The starting design was a nanobody (VHH) against a TipAS antibiotic-recognition domain-containing protein from Bacillales. All structures and binding effects described here were computed, and none was measured.

Target sequence: MTEQNMFKGLNKEQWQEQLNEQNEYLRENYQYEIPVDDINSEELDESARESQEFMGKMAFALKEGWGVDDERVKHLISDHINFINDHIMELDAKGFVESTWFFVNDEFHKNMLEEQQIGLSYYLYTASVHYAQ

Starting nanobody: QVQLQESGGGLVQAGGSLRLSCAASGSIFIGGAMGWYRQAPGKEREFVATIFPGGYTLYADSVKGRFTISRDNAKNTVYLQMNSLKPEDTAVYYCAVRVIINDFGIIIPAYWGQGTQVTVSS

Residues are numbered sequentially along each chain, not by an antibody scheme. In CDR2, the binder's F52, Y56 and L58 covered the target's M89–E98 stretch, while framework residues Y37 and F47 met target E90. The isoleucine-rich CDR3 lay against target side chains including W15, I34, I88 and F103. The binder's N-terminus and CDR1 sat along the target's Q31–P35 loop.

## Round 1: F52→S + V99→I

F52→S + V99→I was predicted to weaken binding greatly relative to the starting design, which remained the parent sequence. Binder F52 had rested on target M89, L91, G95 and E98, and binder V99 on target Y32. The variant could not be placed reliably. Losing the aromatic ring seems a likelier cause than the conservative CDR3 edit, though neither was tested alone.

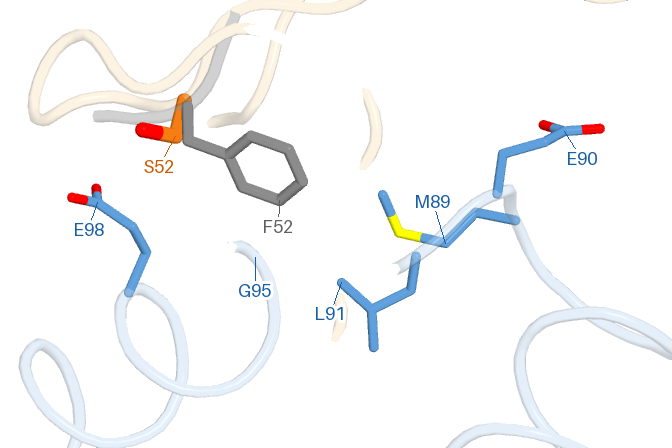
F52→S overlaid on the parent's pose, with the old side chain gray, the new one orange, and target M89, L91, G95 and E98 blue. Only one of the repeated predictions is pictured each time, with dashes for its possible hydrogen bonds; the description keeps to bonds found in a majority of the models.

## Round 2: S27→N + Y56→D

The predicted effect of S27→N + Y56→D was strongly negative. In the parent sequence, S27 touched target Q31, while Y56 hydrogen-bonded to target D92 and lay across K94, G95 and E98. No dependable structure emerged, but aspartate would remove the ring and put negative charge near two acidic target residues.

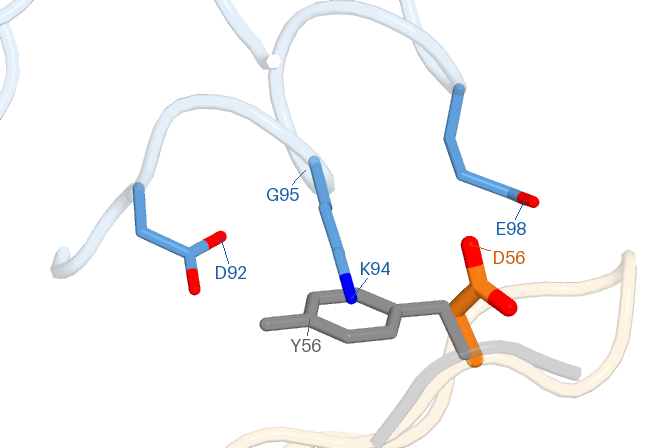
Y56→D on the parent's pose, beside target D92, K94, G95 and E98.

## Round 3: V99→T + A110→V

With V99→T + A110→V in CDR3, the design was expected to be a weaker binder. T99 still met target Y32, the new V110 only grazed target P35, and binder D103 lost contact with target M112. A polar threonine may suit the tyrosine ring less well than valine did.

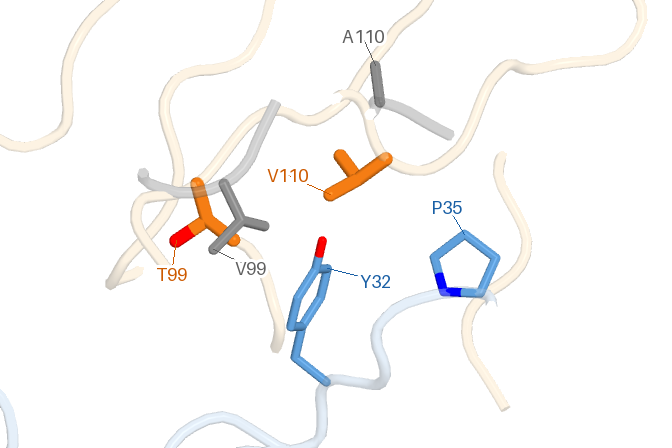
V99→T + A110→V with target Y32 and P35.

## Round 4: G105→A + Y111→R

G105→A + Y111→R left predicted binding about the same and was not kept. A105 preserved the backbone hydrogen bond to target S51, suggesting room for a methyl group in this part of CDR3. R111 stayed against target P35 but gave up the tyrosine's contact with target Y32.

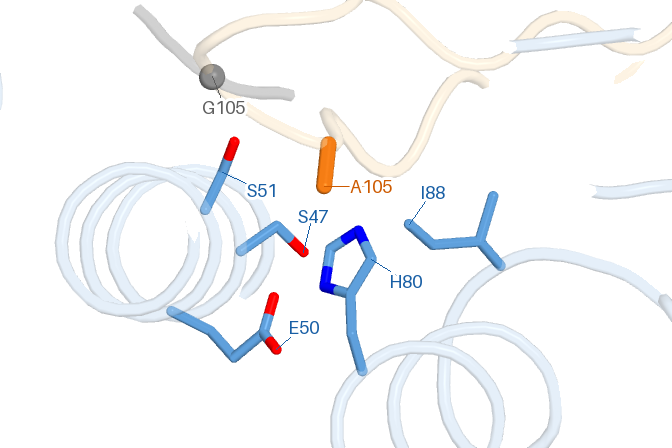
G105→A, with the old binder overlaid on the new pose, near target S47, S51, H80 and I88.

## Round 5: F52→V + Y56→R

F52→V + Y56→R was predicted to weaken binding sharply. It removed both CDR2 rings that had covered target G95 and E98, and left no trustworthy binding arrangement. Glycine exposes a flat patch on a helix, which a ring probably covers better than a short valine or a flexible arginine.

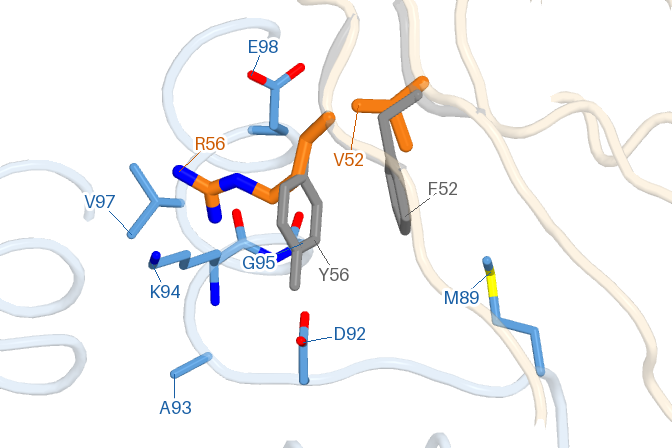
F52→V + Y56→R on the parent's pose, with target M89, D92, K94, G95 and E98.

## Round 6: G32→N + I100→G

A much weaker binder was expected from G32→N + I100→G. Binder G32 in CDR1 had no stable partner, whereas I100 in CDR3 leaned on target F103. The variant's placement was uncertain, but glycine at 100 would remove that hydrophobic contact and might loosen the loop.

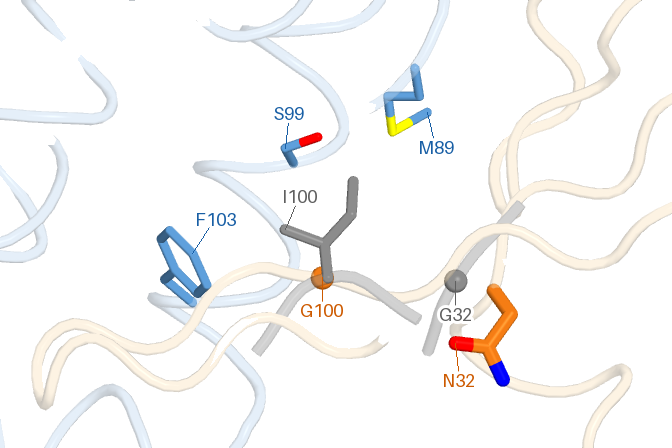
G32→N + I100→G with target M89, S99 and F103.

## Round 7: F52→K + P53→G

For F52→K + P53→G, the predicted effect was strongly negative. No reliable complex was obtained. Lysine would bring a charge to where F52 had met the nonpolar target M89 and L91. Binder P53 had only brushed target E98, but its rigidity may have helped shape CDR2.

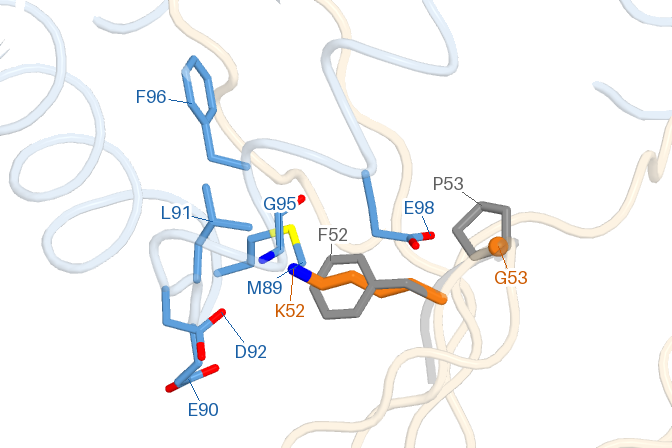
F52→K + P53→G on the parent's pose, facing target M89, L91, G95 and E98.

## Round 8: F29→W + R98→D

F29→W + R98→D was predicted to weaken binding, so the starting design stayed the parent sequence. In CDR1, F29 had skimmed target Y32, and the larger W29 reached target F102. In CDR3, D98 still touched target M89 but lacked arginine's hydrogen bond to the backbone of target I88. Binder D103 also left target M112. An acid beside methionine may have cost more than the tryptophan added.

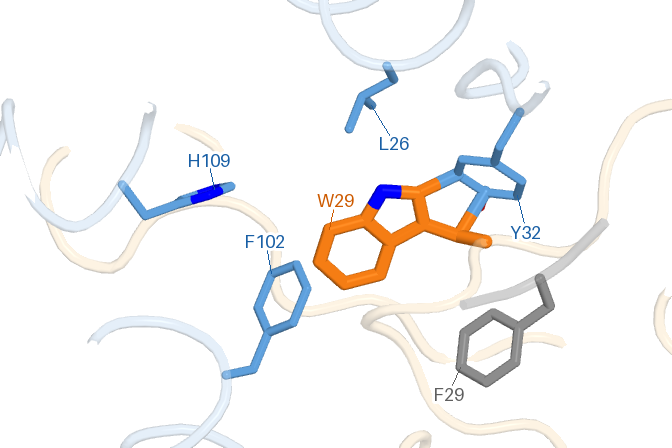
F29→W among target L26, Y32, F102 and H109.

## Round 9: G32→N + R98→Y

G32→N + R98→Y was predicted to strengthen binding greatly, and this variant became the parent sequence. N32 formed a hydrogen bond to target Y32, where glycine had offered no side chain. Y98 gave up the bond to the target I88 backbone but stayed on target M89, and methionine generally pairs well with aromatic rings.

Elsewhere, binder S27 gained a backbone hydrogen bond with target Y30, binder I28 settled on target Y32, and the binder's I100 backbone bonded to target Q22. Binder I101 and D103 lost target I34 and M112, respectively. The pair appears to have reseated CDR1 and CDR3, and neither edit can take sole credit.

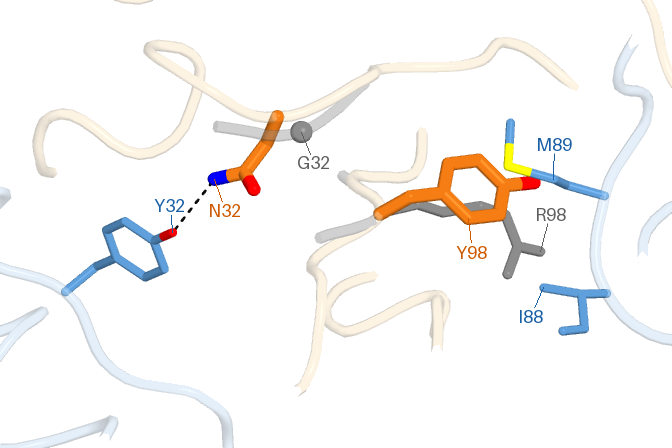
G32→N + R98→Y with target Y32, I88 and M89.

## Round 10: G55→A + Y98→R

G55→A + Y98→R had a strongly negative predicted effect. A55 in CDR2 lost glycine's faint contact with target E98. The restored arginine regained its bond to the target I88 backbone, but the bonds from binder N32 to target Y32 and binder I100 to target Q22 disappeared. This suggests that Y98 supported the new arrangement, although alanine may also have strained the CDR2 turn.

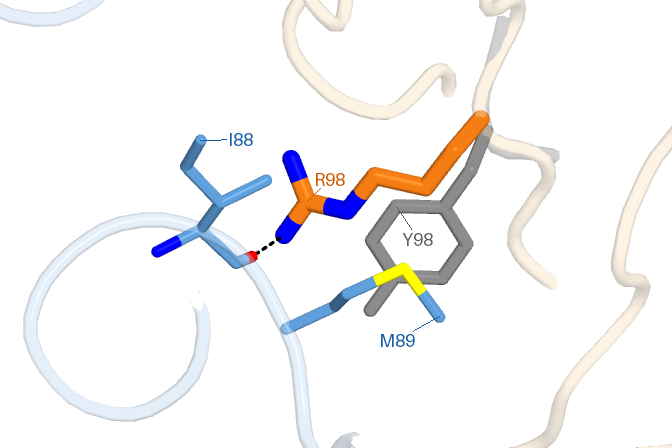
Y98→R beside target I88 and M89.

## Round 11: F104→W + Y111→S

The variant carrying F104→W + Y111→S was expected to be a weaker binder. Like phenylalanine, W104 lay against target F7, W15 and A48 and bonded through its backbone to target S51, so its extra bulk found no new partner. Y111 had rested on target P35 and bonded to the target E33 backbone, whereas serine scarcely reached P35. That loss, along with the binder's broken N32 hydrogen bond, may explain the decline.

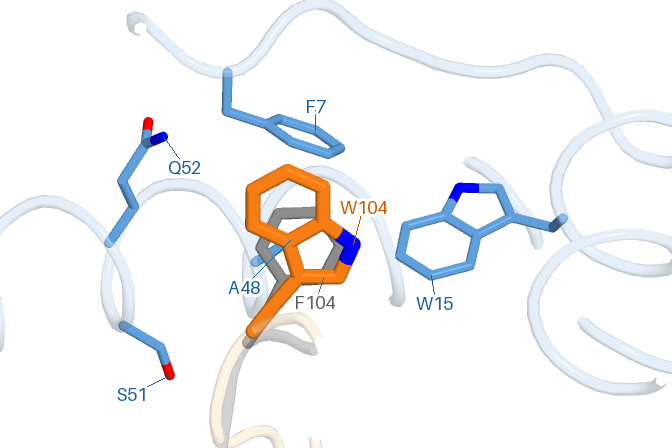
F104→W with target F7, W15, A48 and S51.

## Round 12: G55→Y + I101→F

G55→Y + I101→F was predicted to weaken binding severely. Y55 found no lasting partner. Binder I101 had touched target L19, whereas F101 met target Q22, L26, F102 and H109. Meanwhile, binder S27, I28 and N32 lost their interactions with target Y30 and Y32, although binder F29 picked up Y30. The local gains may have come at CDR1's expense, or replacing G55 may itself have been costly.

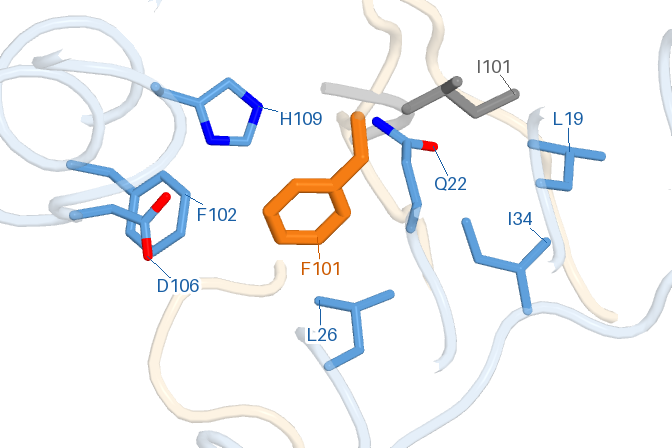
I101→F among target L19, Q22, L26, F102 and H109.

## Round 13: S27→Y + D103→Q

The predicted effect of S27→Y + D103→Q was large and negative. Q103 turned a marginal contact with target Q18 into a hydrogen bond. Y27, however, lay on target Q31 without serine's backbone bond to target Y30. Binder I28 and N32 came away from target Y32, and binder I100 lost its bond to target Q22. A bulky residue at 27 may keep CDR1 from seating closely.

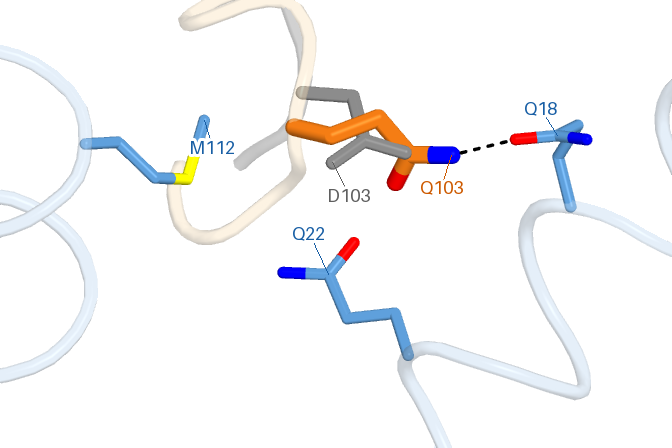
D103→Q near target Q18, Q22 and M112.

## Round 14: I108→Y + P109→I

With I108→Y + P109→I, the design was expected to be a stronger binder and became the parent sequence. Binder I108 had only grazed target I34 and L44. Y108 instead nestled against target I84, I88 and M89 and hydrogen-bonded to target S99, a setting suited to a ring with a polar tip. I109 reached target L44, where proline had made no lasting contact.

Nearby, binder N102 gained a bond to the target F108 backbone, while binder F104 lost its bond to target S51. Removing proline may have freed CDR3 to rearrange, but the edits were not separated.

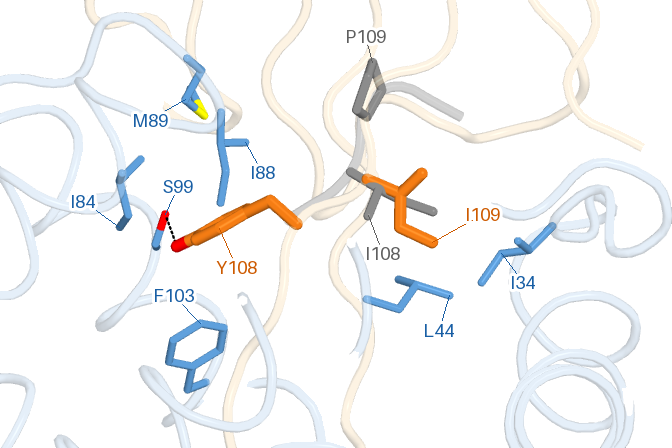
I108→Y + P109→I with target L44, I84, I88, M89 and S99.

## Round 15: I100→P + N102→G

The predicted effect of I100→P + N102→G was roughly neutral, and the parent sequence stood. P100 kept isoleucine's contacts with target Q22, F103 and H109. G102 retained a backbone bond to target Q22 but shed asparagine's contacts with target F108, H109 and M112. Gains elsewhere, such as binder I106 meeting target H109, may have compensated.

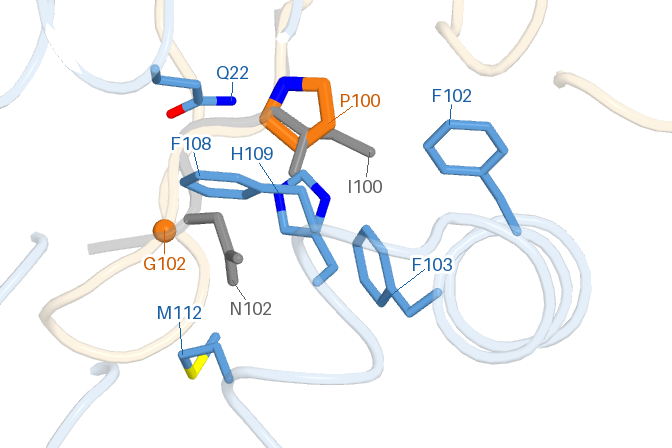
I100→P + N102→G with target Q22, F103, F108, H109 and M112.

## Round 16: I100→P + I106→N

I100→P + I106→N was predicted to weaken binding. Binder I106 had sat among target M55, F103 and M112. Asparagine kept F103 and the backbone bond to target S51, but traded the methionines for target H80. P100 also lost target F103. Since proline was tolerated in round 15, a polar amide in a hydrophobic site is the likelier cause.

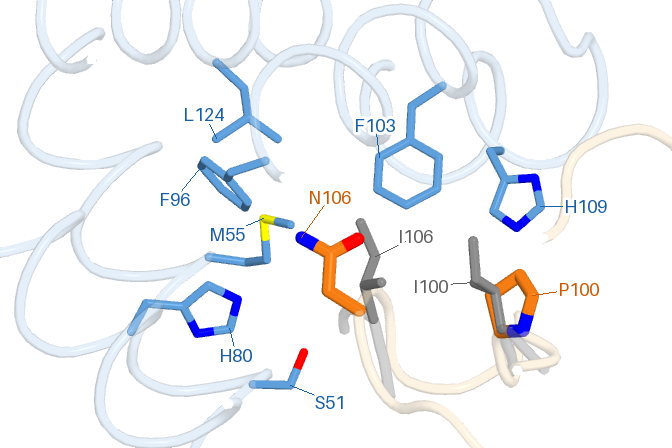
I100→P + I106→N with target S51, M55, H80, F103 and H109.

## The final design and what the target favors

The best design came from round 14 and carried G32→N + R98→Y + I108→Y + P109→I. It was expected to be a much stronger binder than the starting design, and its interface was modelled with confidence.

Final sequence: QVQLQESGGGLVQAGGSLRLSCAASGSIFIGNAMGWYRQAPGKEREFVATIFPGGYTLYADSVKGRFTISRDNAKNTVYLQMNSLKPEDTAVYYCAVYVIINDFGIIYIAYWGQGTQVTVSS

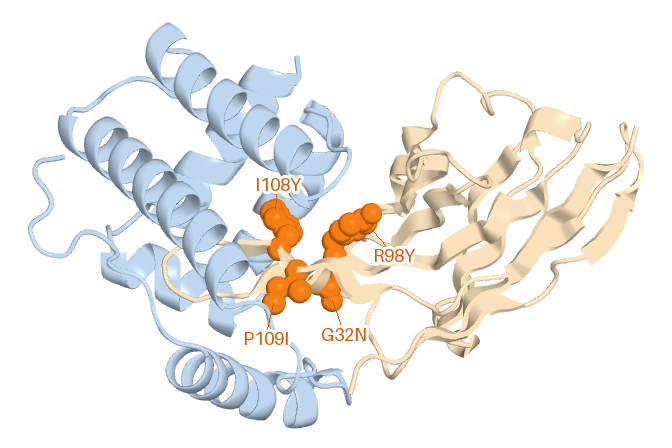
The final complex, with the target pale blue, the binder pale orange, and side chains that differ from the start as orange spheres.

The predictions favor aromatic rings at binder positions 52 and 56, over target G95 and E98, and tyrosines at 98 and 108, around target I88 and M89. In CDR3, they favor nonpolar side chains at 100 and 106 against target F103, phenylalanine at 104 by target W15, isoleucine at 109 on target L44, and a side chain at 111 long enough to reach target P35. In CDR1, they favor a small residue at 27 and asparagine at 32, hydrogen-bonding to target Y30 and Y32.

Because edits came in pairs, these preferences are inferences. The predictions argue against stripping the CDR2 rings, placing charge at binder position 98 or a polar group at 106, and possibly against replacing binder G55. They also disfavor added bulk that gains local contacts while disturbing CDR1's hold on target Y30 and Y32.